# A nanobody against the helices of ribosomal protein bS20

## The surface under the binder

The target is bS20, a protein of the small subunit of the bacterial ribosome. The binder, a nanobody, covers a face built mostly from helices, where oily side chains sit among charged and polar ones. Both the structures and the effects described here are computed, not measured: each effect rests on the score a structure prediction model gave the interface.

Target sequence: MSTKSAEKRERQNEKRRMRNRAAKSAIRTSVKKFKAAIEAGDKATAETTMQRSFKLIDTAANKGILHRNTASRTKSRLHAHFNKMNAASAQ

Starting binder sequence: QVQLQESGGGLVQPGGSLRLSCAASGSVSSIFFEGWYRQPPGKQREWVATITSGGSTFYADSVKGRFAISRDNAKNTVYLQMNDLKPEDTAVYYCNAYANRRSSWGQGTQVTVSS

Predicted complex (target, then binder):
């Protein structure tokens, strides 16, 4: 096996690690915006950031960046927050 | 706009079962998620269960393991199968659809669990 093959593999591993970090950071940022919108009672922003968060989480799960169970639990928690706000605003 | 029509409520003994139905019409392709809420006598409306357009389901802790939400896309109808019913489940049950940044609500169907 040539040293050029090992160097290519290491360079691709580093790109993968950076991609995974970026994906997780984007999820954390989007979820933070969602929680802030929930606290502020901003239903429109909460809906938009929840949809964004779901898309990011699903993409990360499909690429193996997140475990399937982690993705499912995270989406469940976000949805529960939105649904509680949705119930309160109906009153 | 989405219009919702609930059915399937009634009087049932503790431990019994009921299946609620919610037929949706109008702009049904824009629905992001659908679900069930309930309003017990003298209390605020509370969330029960949700199903997303992608088929994910979520439940309140008080009903988890006893209730099951499902959807028939061909009929644009969401179901809530309620098993092992308890007096605490007595409420008016409301169907909800979230679409185009707005909630649509049905008229409600009464569920009474009493011996």
């Amino acid at each position: 096996m040539s040293t050029k093959s090992a160097e290519k593999r290491e360079r691709q591993n580093e790109k993968r690690r950076m991609r995974n970090r970026a994906a997780k950071s984007a999820i954390r940022t989007s979820v933070k915006k969602f929680k802030a919108a929930i606290e502020a009672g901003d239903k429109a922003t909460a809906e938009t950031t929840m949809q964004r968060s779901f898309k990011l989480i699903d993409t990360a799960a499909n690429k193996g960046i997140l475990h399937r169970n982690t993705a499912s639990r995270t989406k469940s928690r976000l949805h529960a927050h939105f649904n509680k706000m949705n119930a309160a605003s109906a009153q | 706009q989405v219009q919702l029509q609930e059915s399937g409520g009634g009087l049932v003994q503790p431990g019994g079962s009921l299946r609620l139905s919610c037929a949706a019409s109008g702009s049904v392709s824009s629905i992001f998620f659908e679900g069930w809420y309930r309003q017990p006598p003298g209390k605020q409306r509370e969330w029960v269960a949700t199903i997303t357009s992608g088929g994910s389901t979520f439940y309140a802790d008080s009903v988890k393991g006893r209730f099951a939400i499902s959807r028939d896309n061909a009929k644009n109808t969401v179901y809530l199968q309620m098993n092992d019913l308890k007096p605490e489940d007595t409420a008016v049950y409301y169907c909800n659809a979230y679409a185009n940044r707005r909630s649509s609500w049905g008229q409600g169907t009464q569920v009474t669990v009493s011996s």

Residues are numbered sequentially along each chain, not by an antibody scheme. In the starting model, the binder's F33 (CDR1) packed against the target's M50, H79 and F82, a largely apolar patch. F58 (CDR2) lay on K75, S76 and H79, while R101 (CDR3) reached the acidic E47. Toward the end of the target chain, Y37, N96 and S103 of the binder all hydrogen-bonded to N86.

## Round 1: R101Y

The first edit replaced the arginine at CDR3 position 101 with tyrosine, and predicted affinity stayed about the same. The working design therefore kept R101. Its side chain had hydrogen-bonded to the backbone of the target's A44 and formed a salt bridge with E47. Y101 gave up both and packed on E47, T48 and Q51 instead. The new packing may have made up for the lost charge pairing.

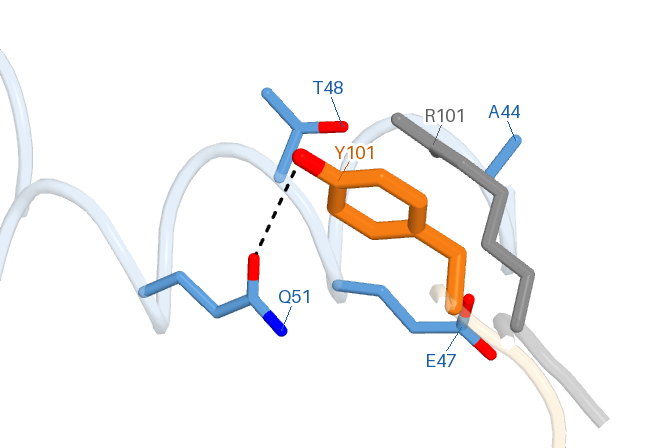
R101Y in close-up, with the old side chain in gray, the new one in orange and the target's A44, E47, T48 and Q51 in blue. Each close-up shows one of several predicted models, with close polar atoms joined by dashes; the description keeps to bonds found in a majority of the models.

## Round 2: F33M and F58L

Two phenylalanines were replaced together, F33 in CDR1 by methionine and F58 in CDR2 by leucine. The pair is expected to enhance affinity by a large margin, and both edits were carried forward. M33 kept H79 and F82 but left M50. L58 kept K75 and H79, and exchanged S76 for the target's F54. The whole binder also shifted: F32 gained F82, T52 gained F54 and S53 hydrogen-bonded to Q51, while Y37 lost its contacts with N86 and A87, and W47 lost N83. Smaller apolar side chains may have allowed this closer fit around F54, but the round cannot divide the credit between them.

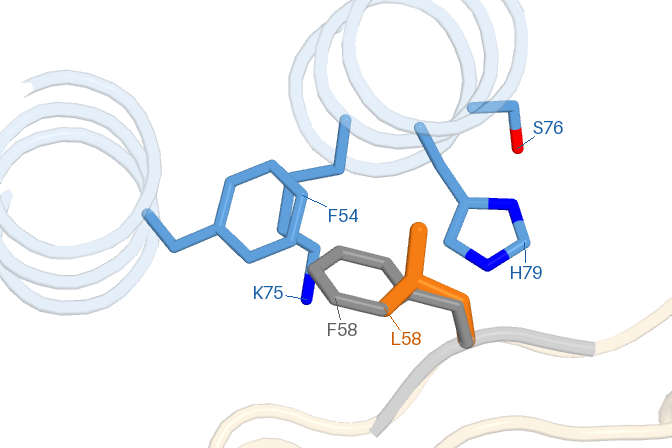
F58L in close-up, with the old binder laid onto the new pose and the target's F54, K75, S76 and H79 shown.

## Round 3: R101Y in the new pose

The edit from the first round was made once more, now on the shifted design. This time predicted affinity increased, and Y101 joined the working design. In the new pose R101 had packed on K43 and A44 and kept its salt bridge with E47. Y101 rested on the same three residues without the salt bridge. One possible reason is that a neutral side chain sits more easily than arginine beside the positively charged K43.

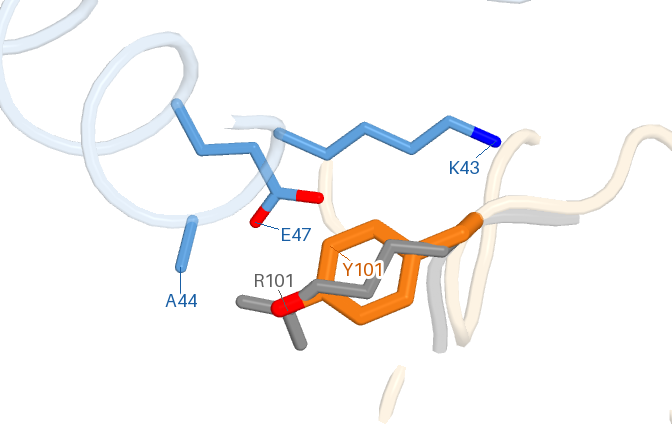
R101Y in close-up on the shifted design, with the target's K43, A44 and E47 shown.

## Round 4: F32Y and S103R

Here F32 in CDR1 became tyrosine and S103 in CDR3 became arginine. Predicted affinity fell steeply, so neither edit was kept. F32 had been packed among the target's E47, M50, Q51 and F82, whereas S103 had only a marginal contact with A88. The model did not settle on a reliable placement for the variant, so there are no new contacts to read. Tyrosine's added hydroxyl may suit the apolar part of the F32 site poorly, but the bulky, charged R103 could equally be at fault.

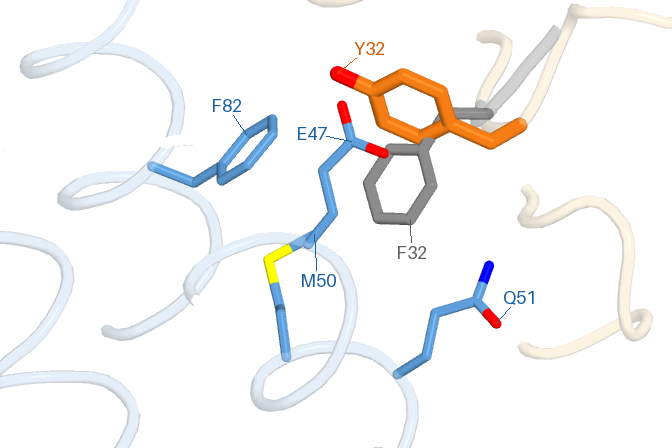
F32Y in close-up, with the variant laid onto the earlier design's pose and the target's E47, M50, Q51 and F82 shown.

## Round 5: F32Q and S56D

This round put glutamine at position 32 and aspartate at position 56 in CDR2. The combination is expected to reduce affinity severely, and the working design was left as it was. F32 still had its four-residue site, and S56 packed on the target's F54 while hydrogen-bonding to D58 and K75. Again the predicted placement was too uncertain to interpret. Glutamine lacks the aromatic ring that filled the F32 site, and D56 would bring a second negative charge near D58. Either could contribute, and the round does not separate them.

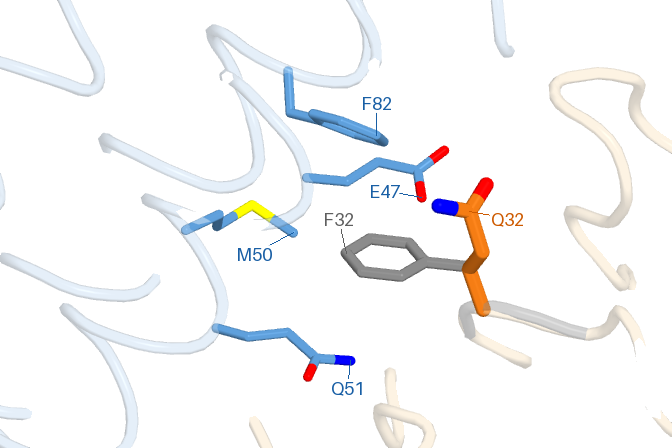
F32Q in close-up, with the variant laid onto the earlier design's pose and the target's E47, M50, Q51 and F82 shown.

## Round 6: L58F and Y98H

Phenylalanine returned to position 58, together with a change of Y98 in CDR3 to histidine. Predicted affinity dropped by a wide margin, and both edits were set aside. F58 touched S76 and H79 but lost the F54 and K75 contacts that L58 had made. H98 kept its packing on F82 and its hydrogen bond to N86, but no longer packed on N86. The pose moved too: F32 lost E47 and F82, and S53 lost its hydrogen bond to Q51, while M33 regained M50 and Y37 regained N86. The larger ring at 58 may not fit beside F54, though H98 changed at the same time.

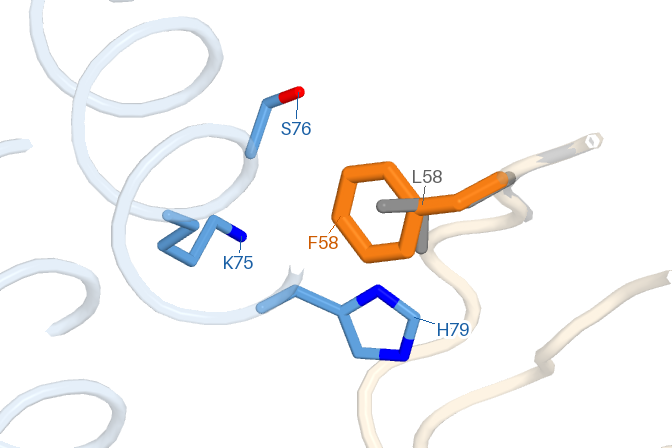
L58F in close-up, with the old binder laid onto the new pose and the target's K75, S76 and H79 shown.

## Round 7: S56G

A single edit removed the side chain of S56 in CDR2. Predicted affinity fell heavily, and serine stayed. S56 had packed on F54 and hydrogen-bonded to D58 and K75, while G56 made no lasting contact with the target. With no side chain, glycine could not replace those interactions, which probably explains much of the loss.

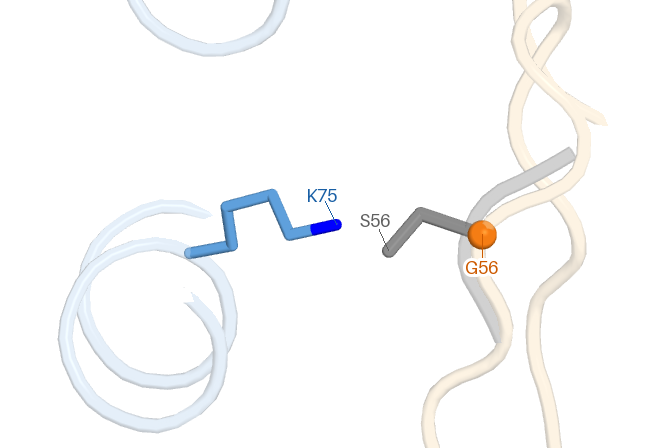
S56G in close-up, with the old binder laid onto the new pose and the target's K75 shown.

## Round 8: S53N and S103T

Asparagine replaced S53 in CDR2, and threonine replaced S103 in CDR3. The pair is expected to enhance affinity, and both entered the working design. N53 kept the hydrogen bond to Q51 that S53 had made, and T103, like the serine before it, had no real hold on the target. The visible gain was elsewhere, where Y98 now packed on and hydrogen-bonded to E47. Neither edited residue's own contacts explain the improvement, and the credit cannot be assigned to one of them.

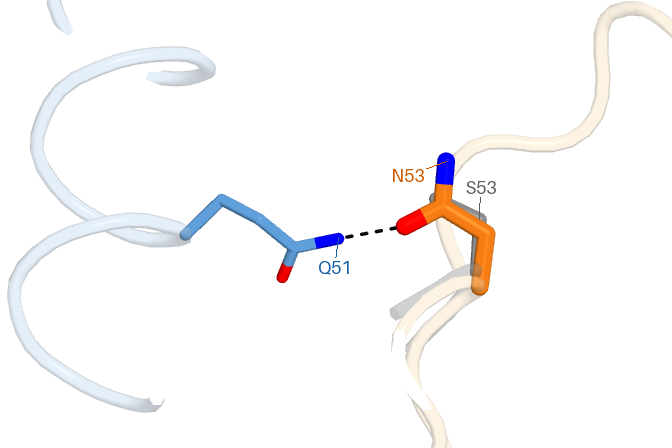
S53N in close-up, with the target's Q51 shown.

## Round 9: L58E

Next, L58 in CDR2 was changed to glutamate. Predicted affinity decreased drastically, and leucine was retained. L58 had packed on F54, K75 and H79, but the variant gave no trustworthy pose. Although K75 could in principle attract a negative charge, glutamate is probably too polar for a site that includes F54.

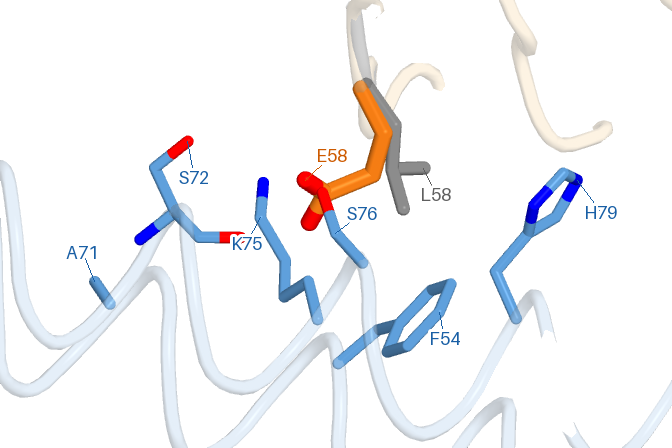
L58E in close-up, with the variant laid onto the earlier design's pose and the target's F54, A71, S72, K75, S76 and H79 shown.

## Round 10: S56P and Y59H

Two neighboring CDR2 positions changed, S56 to proline and Y59 to histidine. The edits are expected to reduce affinity, clearly but less severely than glycine at 56 did, and they were not adopted. P56 still packed on F54 but lost the hydrogen bonds to D58 and K75, which proline's side chain cannot form. Y59 had only grazed S76, and H59 made no stable contact. The lost hydrogen bonds are a plausible cause, though Y59H may have contributed.

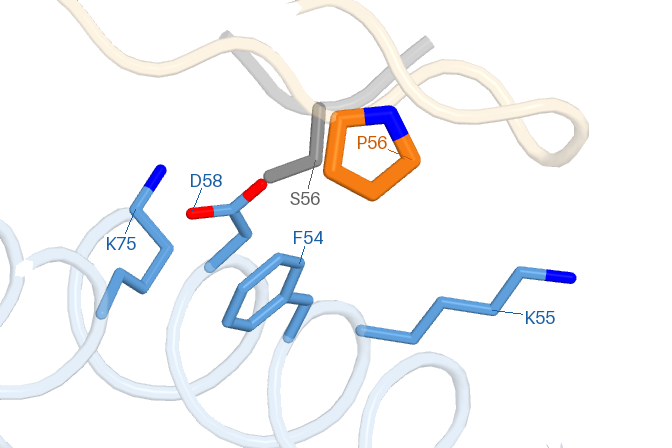
S56P in close-up, with the target's F54, K55, D58 and K75 shown.

## Round 11: Y98E

At CDR3 position 98, tyrosine gave way to glutamate. Predicted affinity collapsed, and Y98 remained. It had packed on E47, F82 and N86 and hydrogen-bonded to both E47 and N86. No dependable pose emerged for E98. A negative charge facing the target's own E47 would be expected to repel it.

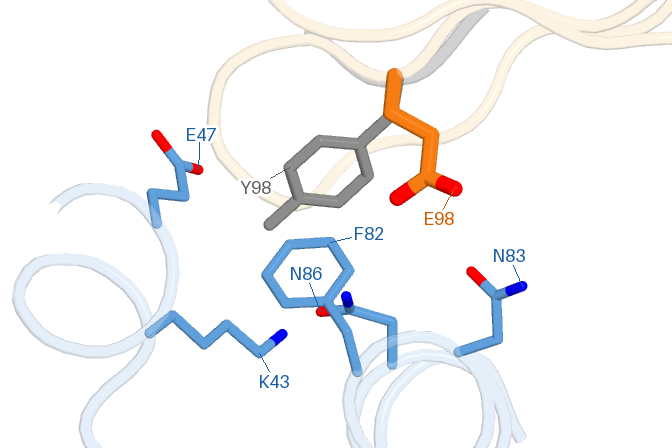
Y98E in close-up, with the variant laid onto the earlier design's pose and the target's K43, E47, F82, N83 and N86 shown.

## Round 12: T50S and T52S

Both CDR2 threonines, T50 and T52, were shortened to serine. Predicted affinity fell far below that of the working design, which kept its threonines. T50 had packed on and hydrogen-bonded to H79, whereas S50 hydrogen-bonded to N83 instead. T52 had packed on F54, but S52 touched nothing steadily. The pose shifted, and M33 lost F82. Serine lacks threonine's methyl group, so lost packing is a reasonable explanation, but the two positions cannot be separated.

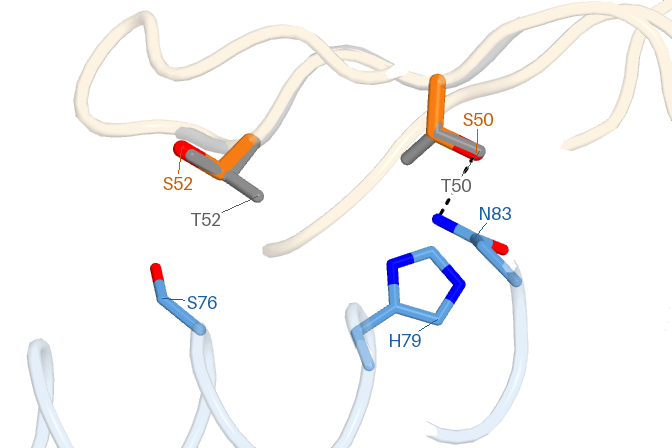
T50S and T52S in close-up, with the old binder laid onto the new pose and the target's S76, H79 and N83 shown.

## Round 13: L58Q

Position 58 was edited again, this time from leucine to glutamine. A large loss of affinity is predicted, so L58 stayed in place. Its packing on F54, K75 and H79 had no readable replacement, because the variant's pose was not confident. Glutamine is uncharged, which suggests that polarity alone, even without a charge, is poorly tolerated here.

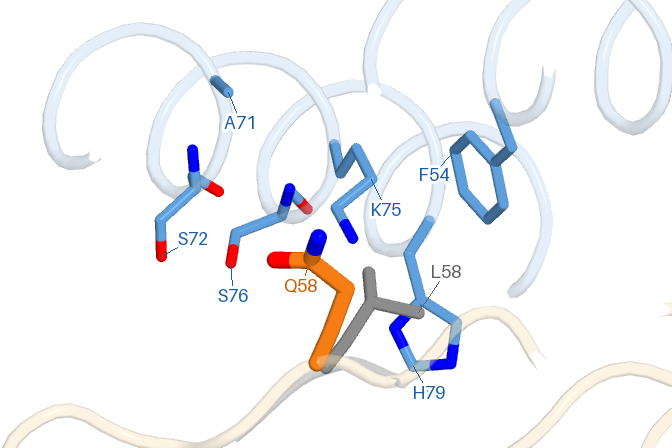
L58Q in close-up, with the variant laid onto the earlier design's pose and the target's F54, A71, S72, K75, S76 and H79 shown.

## Round 14: S56Y

Tyrosine took the place of S56 in CDR2. Predicted affinity was practically unchanged, and the working design kept serine. Y56 packed on Q51, F54 and K55 but lost the hydrogen bonds to D58 and K75. T52 and the backbone of G54 gained hydrogen bonds to Q51, while Y98 lost its hydrogen bond to E47 and Y101 lost A44 and E47. The broader aromatic packing may have offset these losses.

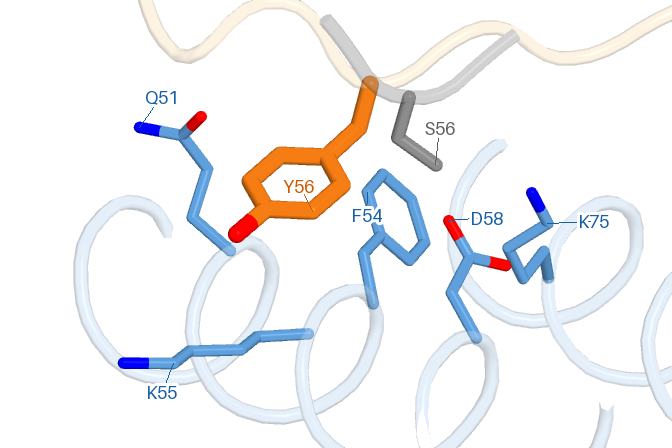
S56Y in close-up, with the target's Q51, F54, K55, D58 and K75 shown.

## Round 15: Y98L and Y101I

Both CDR3 tyrosines became aliphatic, Y98 as leucine and Y101 as isoleucine. Predicted affinity plunged, and neither edit was carried forward. L98 still packed on E47 and F82 but lost N86 and both hydrogen bonds. I101 left K43, A44 and E47 for T48. In the shifted pose F32 exchanged E47 and F82 for F54, M33 exchanged F82 for M50, and Y37 hydrogen-bonded to N86. Leucine has no hydroxyl with which to replace Y98's hydrogen bonds, a likely part of the loss, though I101 may share the blame.

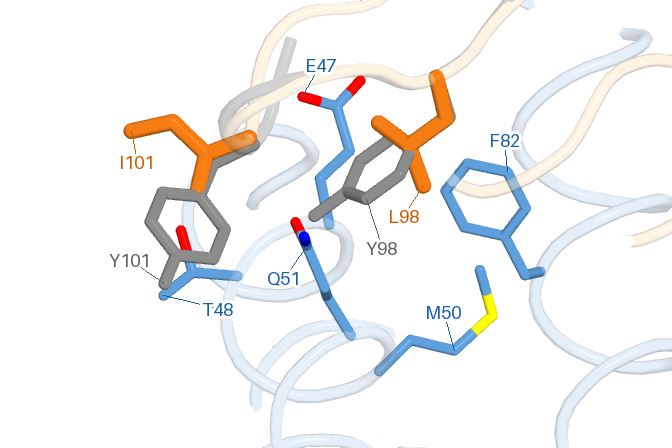
Y98L and Y101I in close-up, with the old binder laid onto the new pose and the target's E47, T48, M50, Q51 and F82 shown.

## Round 16: T50R

The last edit placed arginine at T50 in CDR2. It is expected to reduce affinity greatly, and threonine was kept. T50 had packed on and hydrogen-bonded to H79, but the model found no convincing position for the variant. Arginine is much larger than threonine and carries a positive charge, so it may be too bulky for this site.

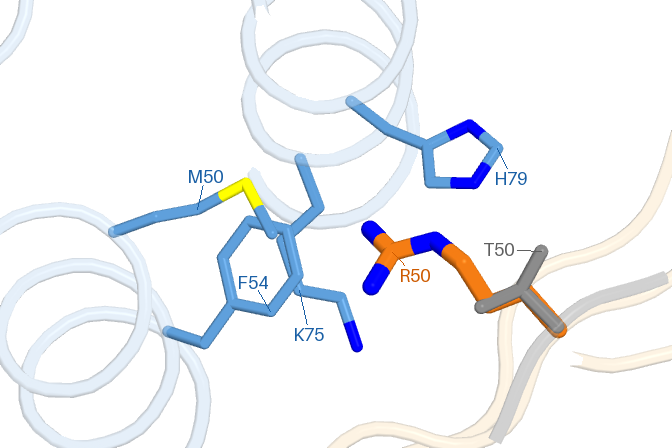
T50R in close-up, with the variant laid onto the earlier design's pose and the target's M50, F54, K75 and H79 shown.

## The final design

The best design was the one reached in round 8, carrying F33M, F58L, R101Y, S53N and S103T. Its predicted affinity is far above that of the starting binder, and its modelled interface is confident.

Final binder sequence: QVQLQESGGGLVQPGGSLRLSCAASGSVSSIFMEGWYRQPPGKQREWVATITNGGSTLYADSVKGRFAISRDNAKNTVYLQMNDLKPEDTAVYYCNAYANYRTSWGQGTQVTVSS

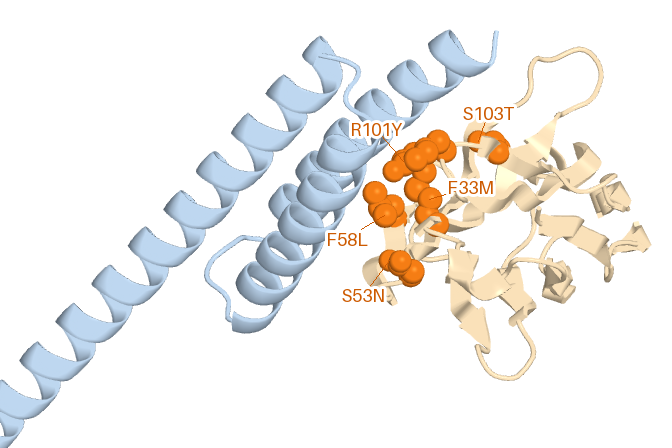
The whole final complex, with the target in pale blue, the binder in pale orange and the side chains that differ from the start as orange spheres.

## What this target wants from a binder

The predictions favor an apolar center. L58 packs on the target's F54, K75 and H79. Glutamate and glutamine each failed there alone, and phenylalanine fared badly in company with Y98H. M33 covers H79 and F82, but its benefit was only seen together with F58L. F32 fills the site formed by E47, M50, Q51 and F82, and both rounds that changed it lost heavily, each with a second edit present.

Around that center, the predictions favor side chains that combine packing with hydrogen bonding. Tyrosine suits position 98, between E47, F82 and N86. Glutamate failed there by itself, and histidine and leucine failed in pairs. At 101, tyrosine beside K43, A44 and E47 was favored over arginine only once the pose had shifted. Position 50 favors a small threonine against H79, since arginine failed alone, and T52 adds packing on F54. Position 56 needs a side chain that reaches F54: serine and tyrosine scored alike, while glycine lost badly. Asparagine at 53 keeps a hydrogen bond to Q51, though its own share of the gain is unknown.

What the predictions advise against is a polar or charged residue at 58, a negative charge near E47, a bulky charged one at 50, and an empty position at 56.